# Side-chain choices for a nanobody against a bacterial EthD domain protein

A glutamine on a helix sits in the middle of this binding site, with nanobody side chains from CDR1, CDR2 and CDR3 gathered around it. It belongs to the target, an EthD domain-containing protein from bacteria. All structures and binding effects described here are computed predictions, with no experimental measurements behind them.

Target sequence: MATLVALYKHPADPKAFDDYYTSTHAPLAKTLEGLRNYEISTGPVATPAGDSPYRLAAMLDFDSLDALKAALGSPHGQKVVGDLANFAQAGVDLLMFDTKPA

Starting nanobody (VHH): EVQLVESGGGLVKPGGSLRLSCAASGFTVEDWITAWFRQAPGKEREFVSKIDFDGNTNYADSVKGRFTISRDNAKNSLYLQMNSLRAEDTAVYYCARLSILPELFGDIWGQGTLVTVSS

Predicted structure:
Amino acid sequence: MATLVALYKHPADPKAFDDYYTSTHAPLAKTLEGLRNYEISTGPVATPAGDSPYRLAAMLDFDSLDALKAALGSPHGQKVVGDLANFAQAGVDLLMFDTKPA
Amino acid sequence: EVQLVESGGGLVKPGGSLRLSCAASGFTVEDWITAWFRQAPGKEREFVSKIDFDGNTNYADSVKGRFTISRDNAKNSLYLQMNSLRAEDTAVYYCARLSILPELFGDIWGQGTLVTVSS
């Protein structure tokens, strides 16, 4: 198994960010080839000390790191990543890793 | 295998025009960001123009208004129409397929075609 984590920084306009993510970006991302599971945070993304620099955390699961990379490397994957420029101007951290049961 | 092959380079006088072609194989040009770069002797490779998946185009300031990027999806090819050529346009021109995530996937480059603008 492998996971892509997207950590979106606090946007200048939170309502516009949320509206675009829900109406446009998430539907586009749901069609990534090989996607097994797709979850997003609800409410504040917090640390034990309180606030975090992030508005939203997204977790996308794939069968393997190779499958994840193939999805991102595909024409559709390029469009999904390219769409970040339309709403995530404050920045986003993308993290990818293999997973196993702990 | 993914390949890009440039053609149409040559010698042209200042003020002249030239059309470069780039034949792509192993991928569909309209599905990717594709671009032209150039490299003059002793200089770093520099951006010239790109066209994205949606057909939006961008140009370097030095060529804006003189060069036009286009693609022909039926021929799976990328083109650069170069008008009002100047001596400073002399370079090897490269066709490229750009990745949004270049650190993961890298870009794909052609071998280049030489354009010489000289009296």

Residues are numbered sequentially along each chain, without an antibody numbering scheme. The central glutamine is target Gln78, which forms a hydrogen bond with the binder's backbone at Ile100. Every substitution is in the binder, and each candidate is built from and compared with the template, meaning the best design so far.

## D31I

Binder Asp31, in CDR1, rests against target Pro75. Replacing it with isoleucine gives a large predicted loss, and the starting design remains the template.

The candidate has no reliable binding pose, so contacts cannot explain the result. A nonpolar side chain looks reasonable beside proline, but this position may need a water-friendly group, or the loop may tolerate branching near its backbone poorly.

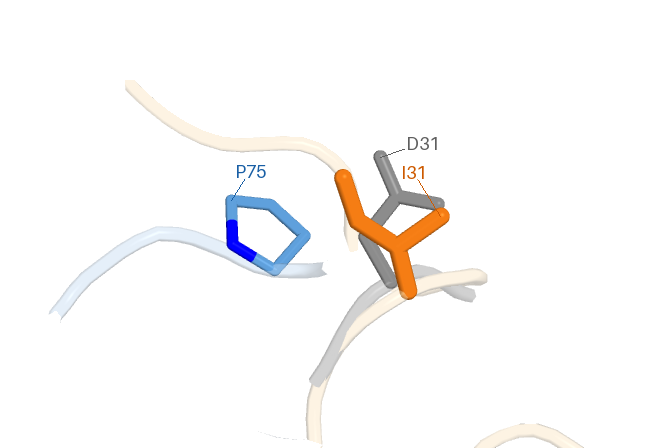
D31I is overlaid on the template's pose near target Pro75, with the old side chain in gray, the new one in orange and the target in blue. Each close-up shows one of several predicted models, with close polar atoms joined by dashes; the discussion ignores those that don't recur across predictions.

## F53W+I100Q

Phe53 in CDR2 touches target Gln78 and Lys79, while Ile100 in CDR3 lies across target Gln78, Val81 and Gly82. With tryptophan at 53 and glutamine at 100, predicted affinity rises sharply, and this candidate becomes the template.

Both new residues keep the same partners. The hydrogen bond at 100 also survives, as a backbone interaction can when the side chain changes. The larger indole may cover the aliphatic stems of target Gln78 and Lys79 better, but the pair does not reveal how much either substitution contributes.

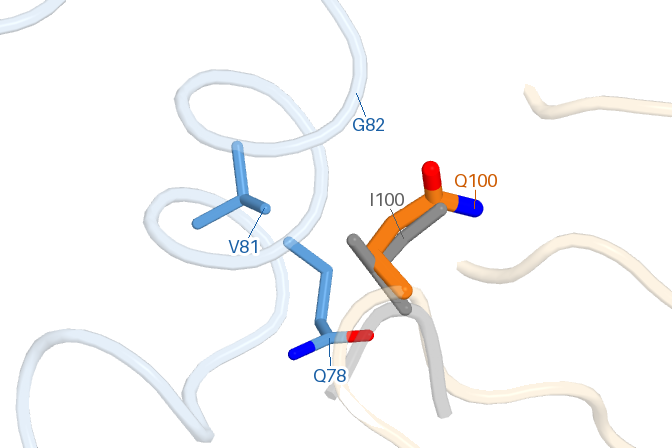
I100Q is shown with target Gln78, Val81 and Gly82.

## Q100F

Gln100, which contacts target Gln78, Val81 and Gly82, now becomes phenylalanine. The calculation favors the substitution, and it is carried forward.

Phe100 retains those contacts and the backbone hydrogen bond. Nearby, binder Leu101 picks up target Leu94, while binder Ser99 loses a hydrogen bond to target Gln78. Glycine has no side chain, so target Gly82 leaves an open patch of helix next to the nonpolar Val81. A flat hydrophobic ring probably suits that surface better than an amide does.

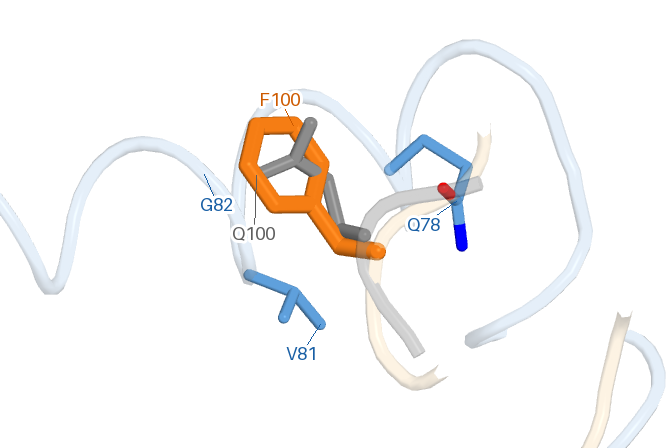
Q100F appears beside target Gln78, Val81 and Gly82.

## W32H

Histidine replaces Trp32, a CDR1 residue that leans on target Pro75 and Gln78. Predicted affinity falls steeply, so the template keeps tryptophan.

No dependable pose emerges for this candidate. Proline rings often stack well on broad aromatic faces, and the smaller, more polar imidazole may offer too little nonpolar surface.

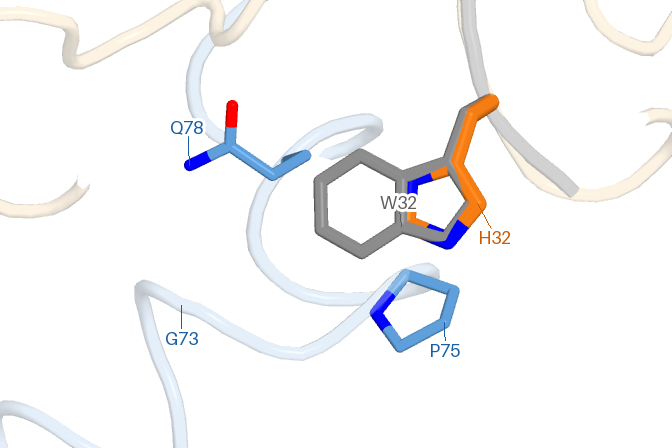
W32H is placed on the template's pose, with target Gly73, Pro75 and Gln78.

## S99I+L101V

In CDR3, Ser99 only grazes target Gln78, and Leu101 meets target Val81 and Leu94. Changing them to isoleucine and valine, respectively, is strongly disfavored by the calculation, and neither substitution is kept.

The modelled complex is too uncertain to supply new contacts. Valine may fall short of the hydrophobic patch that leucine reaches, isoleucine may crowd the loop, or both may contribute.

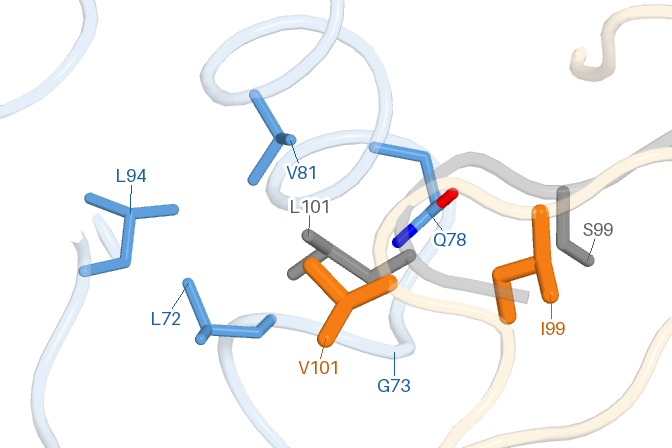
S99I+L101V is drawn with target Leu72, Gly73, Gln78, Val81 and Leu94.

## W32Y+W53F

Here tyrosine replaces Trp32, which touches target Pro75 and Gln78, and phenylalanine replaces Trp53, which in this template touches target Lys79. The result is a large predicted loss, and both tryptophans stay.

Tyr32 and Phe53 reach the same target residues as before, so the contacts alone do not account for the drop. Smaller rings may bury less surface against those partners, though this candidate cannot divide the cost between the positions.

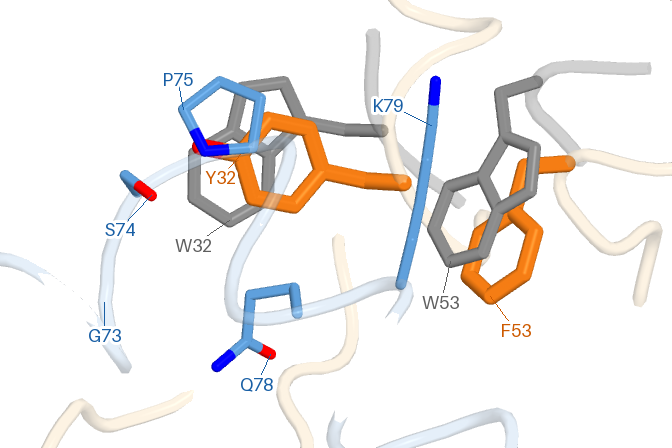
W32Y+W53F is shown along target Gly73, Ser74, Pro75, Gln78 and Lys79.

## S99G

Glycine removes the side chain of Ser99, which makes only glancing contact with target Gln78. Predicted affinity falls a long way, leaving the template as it is.

The candidate cannot be placed on the target with confidence. So slight a contact seems unlikely to explain the whole loss. Glycine's extra backbone freedom may instead loosen CDR3 immediately before binder Phe100 and its hydrogen bond.

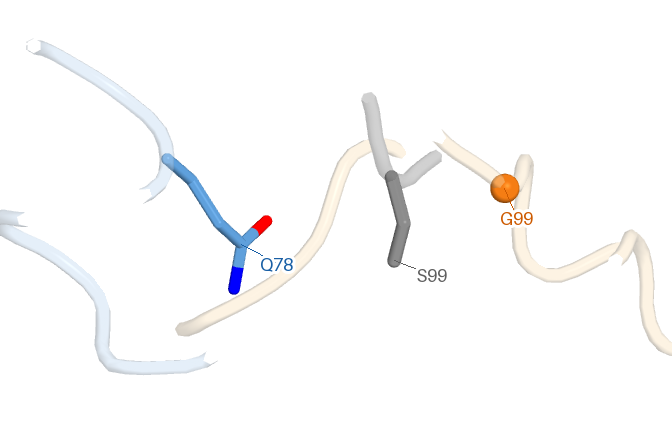
S99G is seen next to target Gln78.

## S99V

The same Ser99, at the fringe of target Gln78, is changed to valine. This brings a predicted gain, and Val99 joins the template.

Valine now sits properly against target Gln78. Its methyl groups probably fill space that serine leaves open, and its beta branching may steady the loop, consistent with the glycine result. Isoleucine is also beta-branched, but it is larger and appears only alongside L101V, so its own effect is unknown.

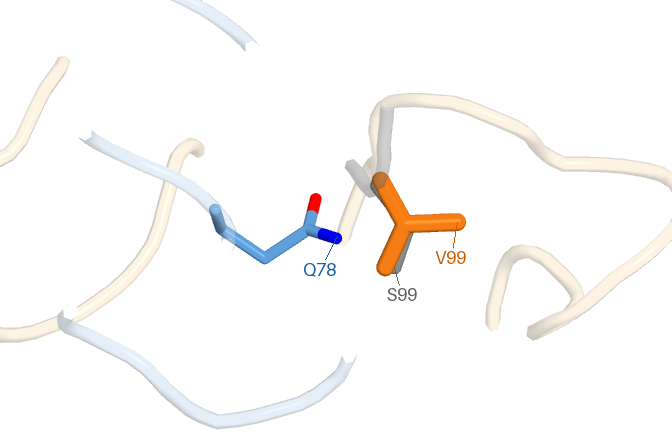
S99V is seen next to target Gln78.

## W32F+L104A

Trp32 covers target Pro75 and Gln78, and Leu104 in CDR3 contacts target Lys69 and Met96. The calculation strongly disfavors phenylalanine at 32 combined with alanine at 104, and the pair is dropped.

There is no trustworthy pose to inspect. Both substitutions remove hydrophobic surface, at different parts of the site, and either could be responsible. Alanine would be unlikely to reach as far toward target Met96 as leucine does.

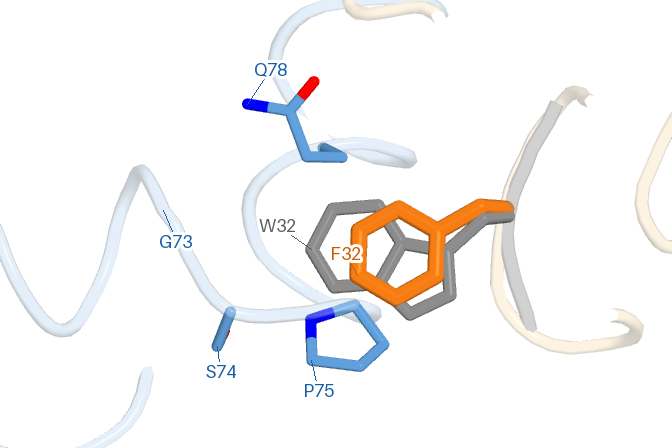
W32F is superimposed on the template's pose near target Gly73, Ser74, Pro75 and Gln78.

## V99T+L104N

Threonine replaces Val99, which lies against target Gln78, and asparagine replaces Leu104, the partner of target Lys69 and Met96. A large predicted loss follows, so valine and leucine remain.

The binding geometry is again unresolved. Each substitution roughly preserves shape while adding polarity. Polar groups must shed water to enter an interface, and these may find no hydrogen bonds to repay that cost. Their separate effects cannot be told apart.

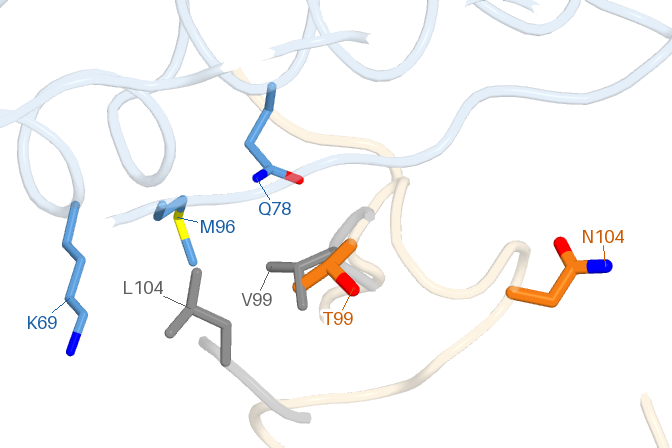
V99T+L104N is overlaid on the template's pose with target Lys69, Gln78 and Met96.

## F105Y

Phe105 in CDR3 nestles against target Lys69, Leu72 and Gly73, and tyrosine adds a hydroxyl to the tip of its ring. Predicted affinity falls sharply, and Phe105 is retained.

Without a credible pose, the reason is tentative. The ring may fit closely against the helix, leaving the hydroxyl with neither room nor a polar partner.

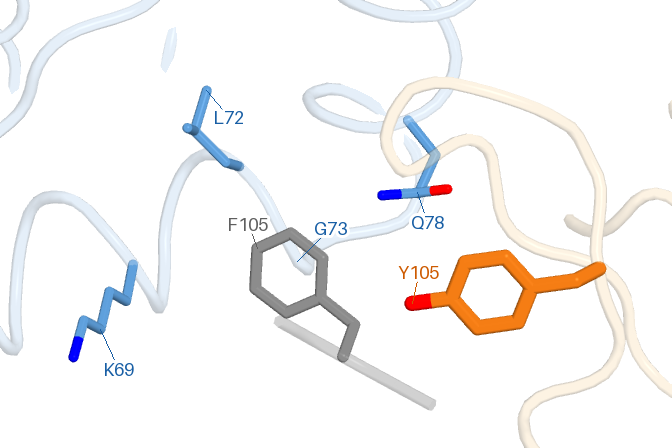
F105Y is set on the template's pose among target Lys69, Leu72, Gly73 and Gln78.

## F100H

Phe100 spans target Gln78, Val81 and Gly82, with its backbone hydrogen-bonded to Gln78. Histidine in its place is disfavored by the calculation and is not adopted.

His100 preserves all of these interactions, which suggests that the difference lies in side-chain chemistry. Both histidine and glutamine rank below phenylalanine here, as expected if this patch prefers a nonpolar ring.

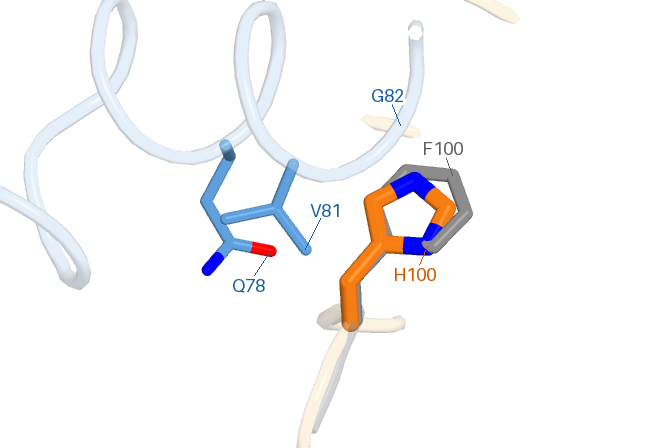
F100H is pictured with target Gln78, Val81 and Gly82.

## W32Y

Trp32, in contact with target Pro75 and Gln78, becomes tyrosine with no accompanying substitution. The outcome is a predicted loss, and the template stands.

Tyr32 still touches both residues, presumably with less nonpolar area. The loss is milder than for W32Y+W53F, which suggests that binder Trp53 contributes too, although the two templates differ at position 99.

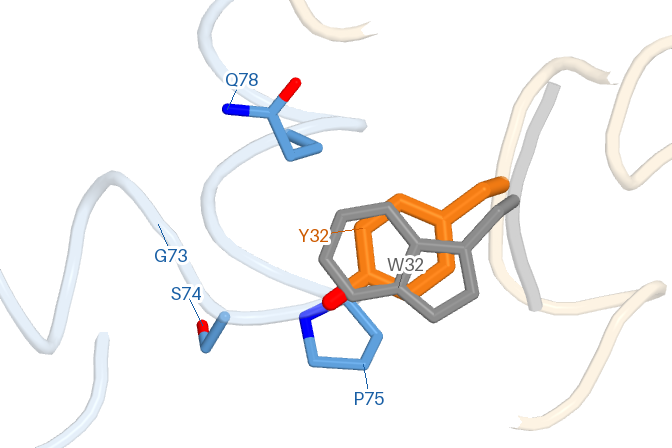
W32Y appears with target Gly73, Ser74, Pro75 and Gln78.

## W32L

Leucine puts an aliphatic side chain where Trp32 meets target Pro75 and Gln78. Predicted affinity falls, and the substitution is set aside.

Leu32 holds on to target Gln78 but loses Pro75. It fares less badly than histidine does on an earlier template, so hydrophobic surface may matter more here than aromaticity alone.

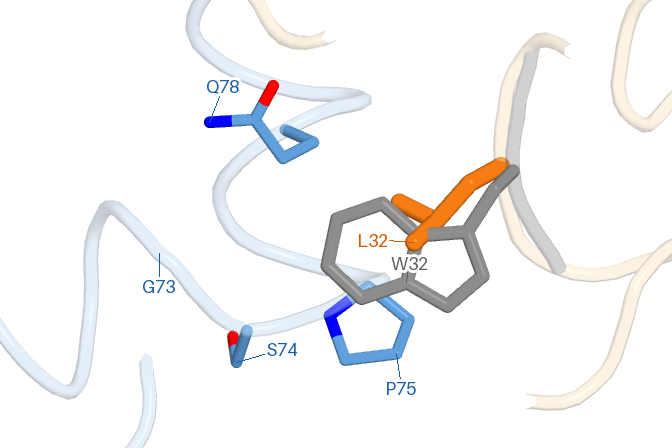
W32L is drawn beside target Gly73, Ser74, Pro75 and Gln78.

## W32Q

This candidate swaps the indole of Trp32, seated on target Pro75 and Gln78, for glutamine's flexible amide side chain. The predicted loss is large, and Trp32 stays.

Gln32 merely brushes target Pro75 and no longer contacts Gln78. Together with histidine, it suggests that a side chain both smaller and markedly more polar is especially costly here.

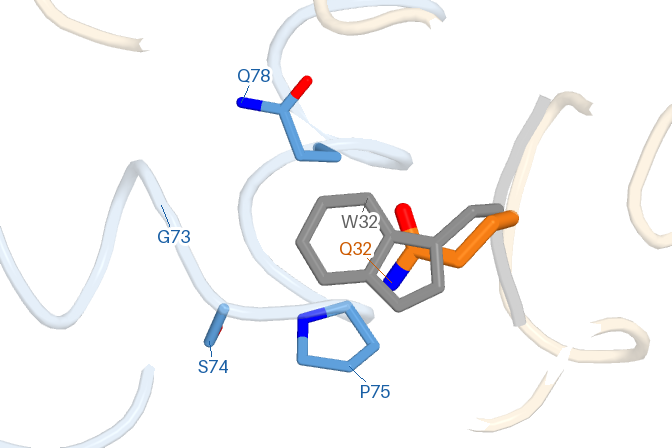
W32Q is shown near target Gly73, Ser74, Pro75 and Gln78.

## F105W

Tryptophan enlarges the ring of Phe105, which adjoins target Lys69, Leu72 and Gly73. The substitution is heavily disfavored by the calculation, so the template is unchanged.

The candidate has no convincing bound pose. Tyrosine and tryptophan each add bulk and a hydrogen-bond donor, and their shared result points to a snug, nonpolar space for this side chain.

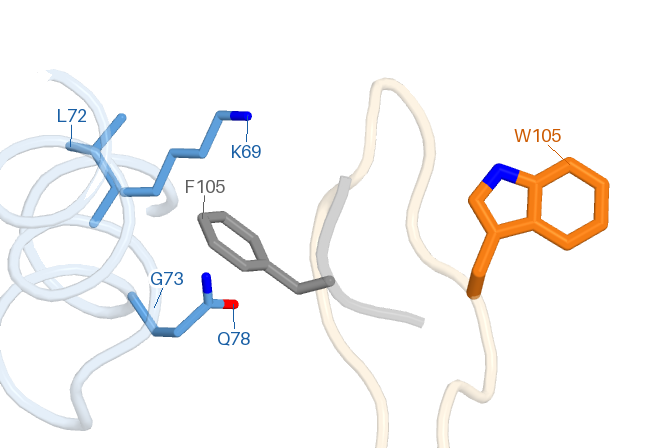
F105W is overlaid on the template's pose with target Lys69, Leu72, Gly73 and Gln78.

## F53W+S99V+I100F

The best design of the series differs from the start by F53W+S99V+I100F. It shows a large predicted gain over the starting nanobody, and its interface is modelled with confidence.

Final sequence: EVQLVESGGGLVKPGGSLRLSCAASGFTVEDWITAWFRQAPGKEREFVSKIDWDGNTNYADSVKGRFTISRDNAKNSLYLQMNSLRAEDTAVYYCARLVFLPELFGDIWGQGTLVTVSS

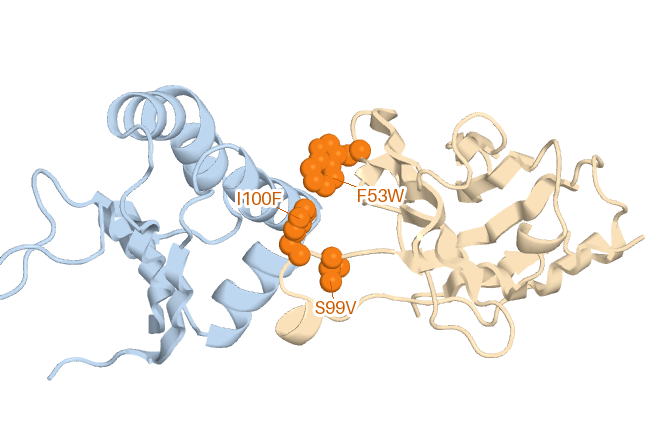
The whole final complex is shown with the target in pale blue, the binder in pale orange and the side chains of F53W+S99V+I100F as orange spheres.

## What this target wants from a binder

The predictions favor hydrophobic side chains fitted around target Gln78, along with a hydrogen bond to it from the binder's backbone at 100. In CDR3, they prefer phenylalanine at 100 to cover target Val81 and Gly82, a compact valine at 99 beside Gln78, and phenylalanine at 105 against target Lys69, Leu72 and Gly73. Binder Leu101 and Leu104 extend the interface to target Leu94 and Met96 in the strand region, although the case for keeping them rests on paired substitutions.

Outside CDR3, the calculation favors broad rings. Tryptophan at 32, against target Pro75 and Gln78, outranks every single replacement tried. Tryptophan at 53, against target Lys79, has less direct support because it is never changed alone. At 31, aspartate is preferred to isoleucine, the only alternative examined.

The predictions argue against smaller or more polar residues at 32, glycine at 99, glutamine or histidine at 100, and tyrosine or tryptophan at 105. Aromatic residues are not interchangeable on this surface: the favored ring is an indole at 32 but a plain phenyl at 105.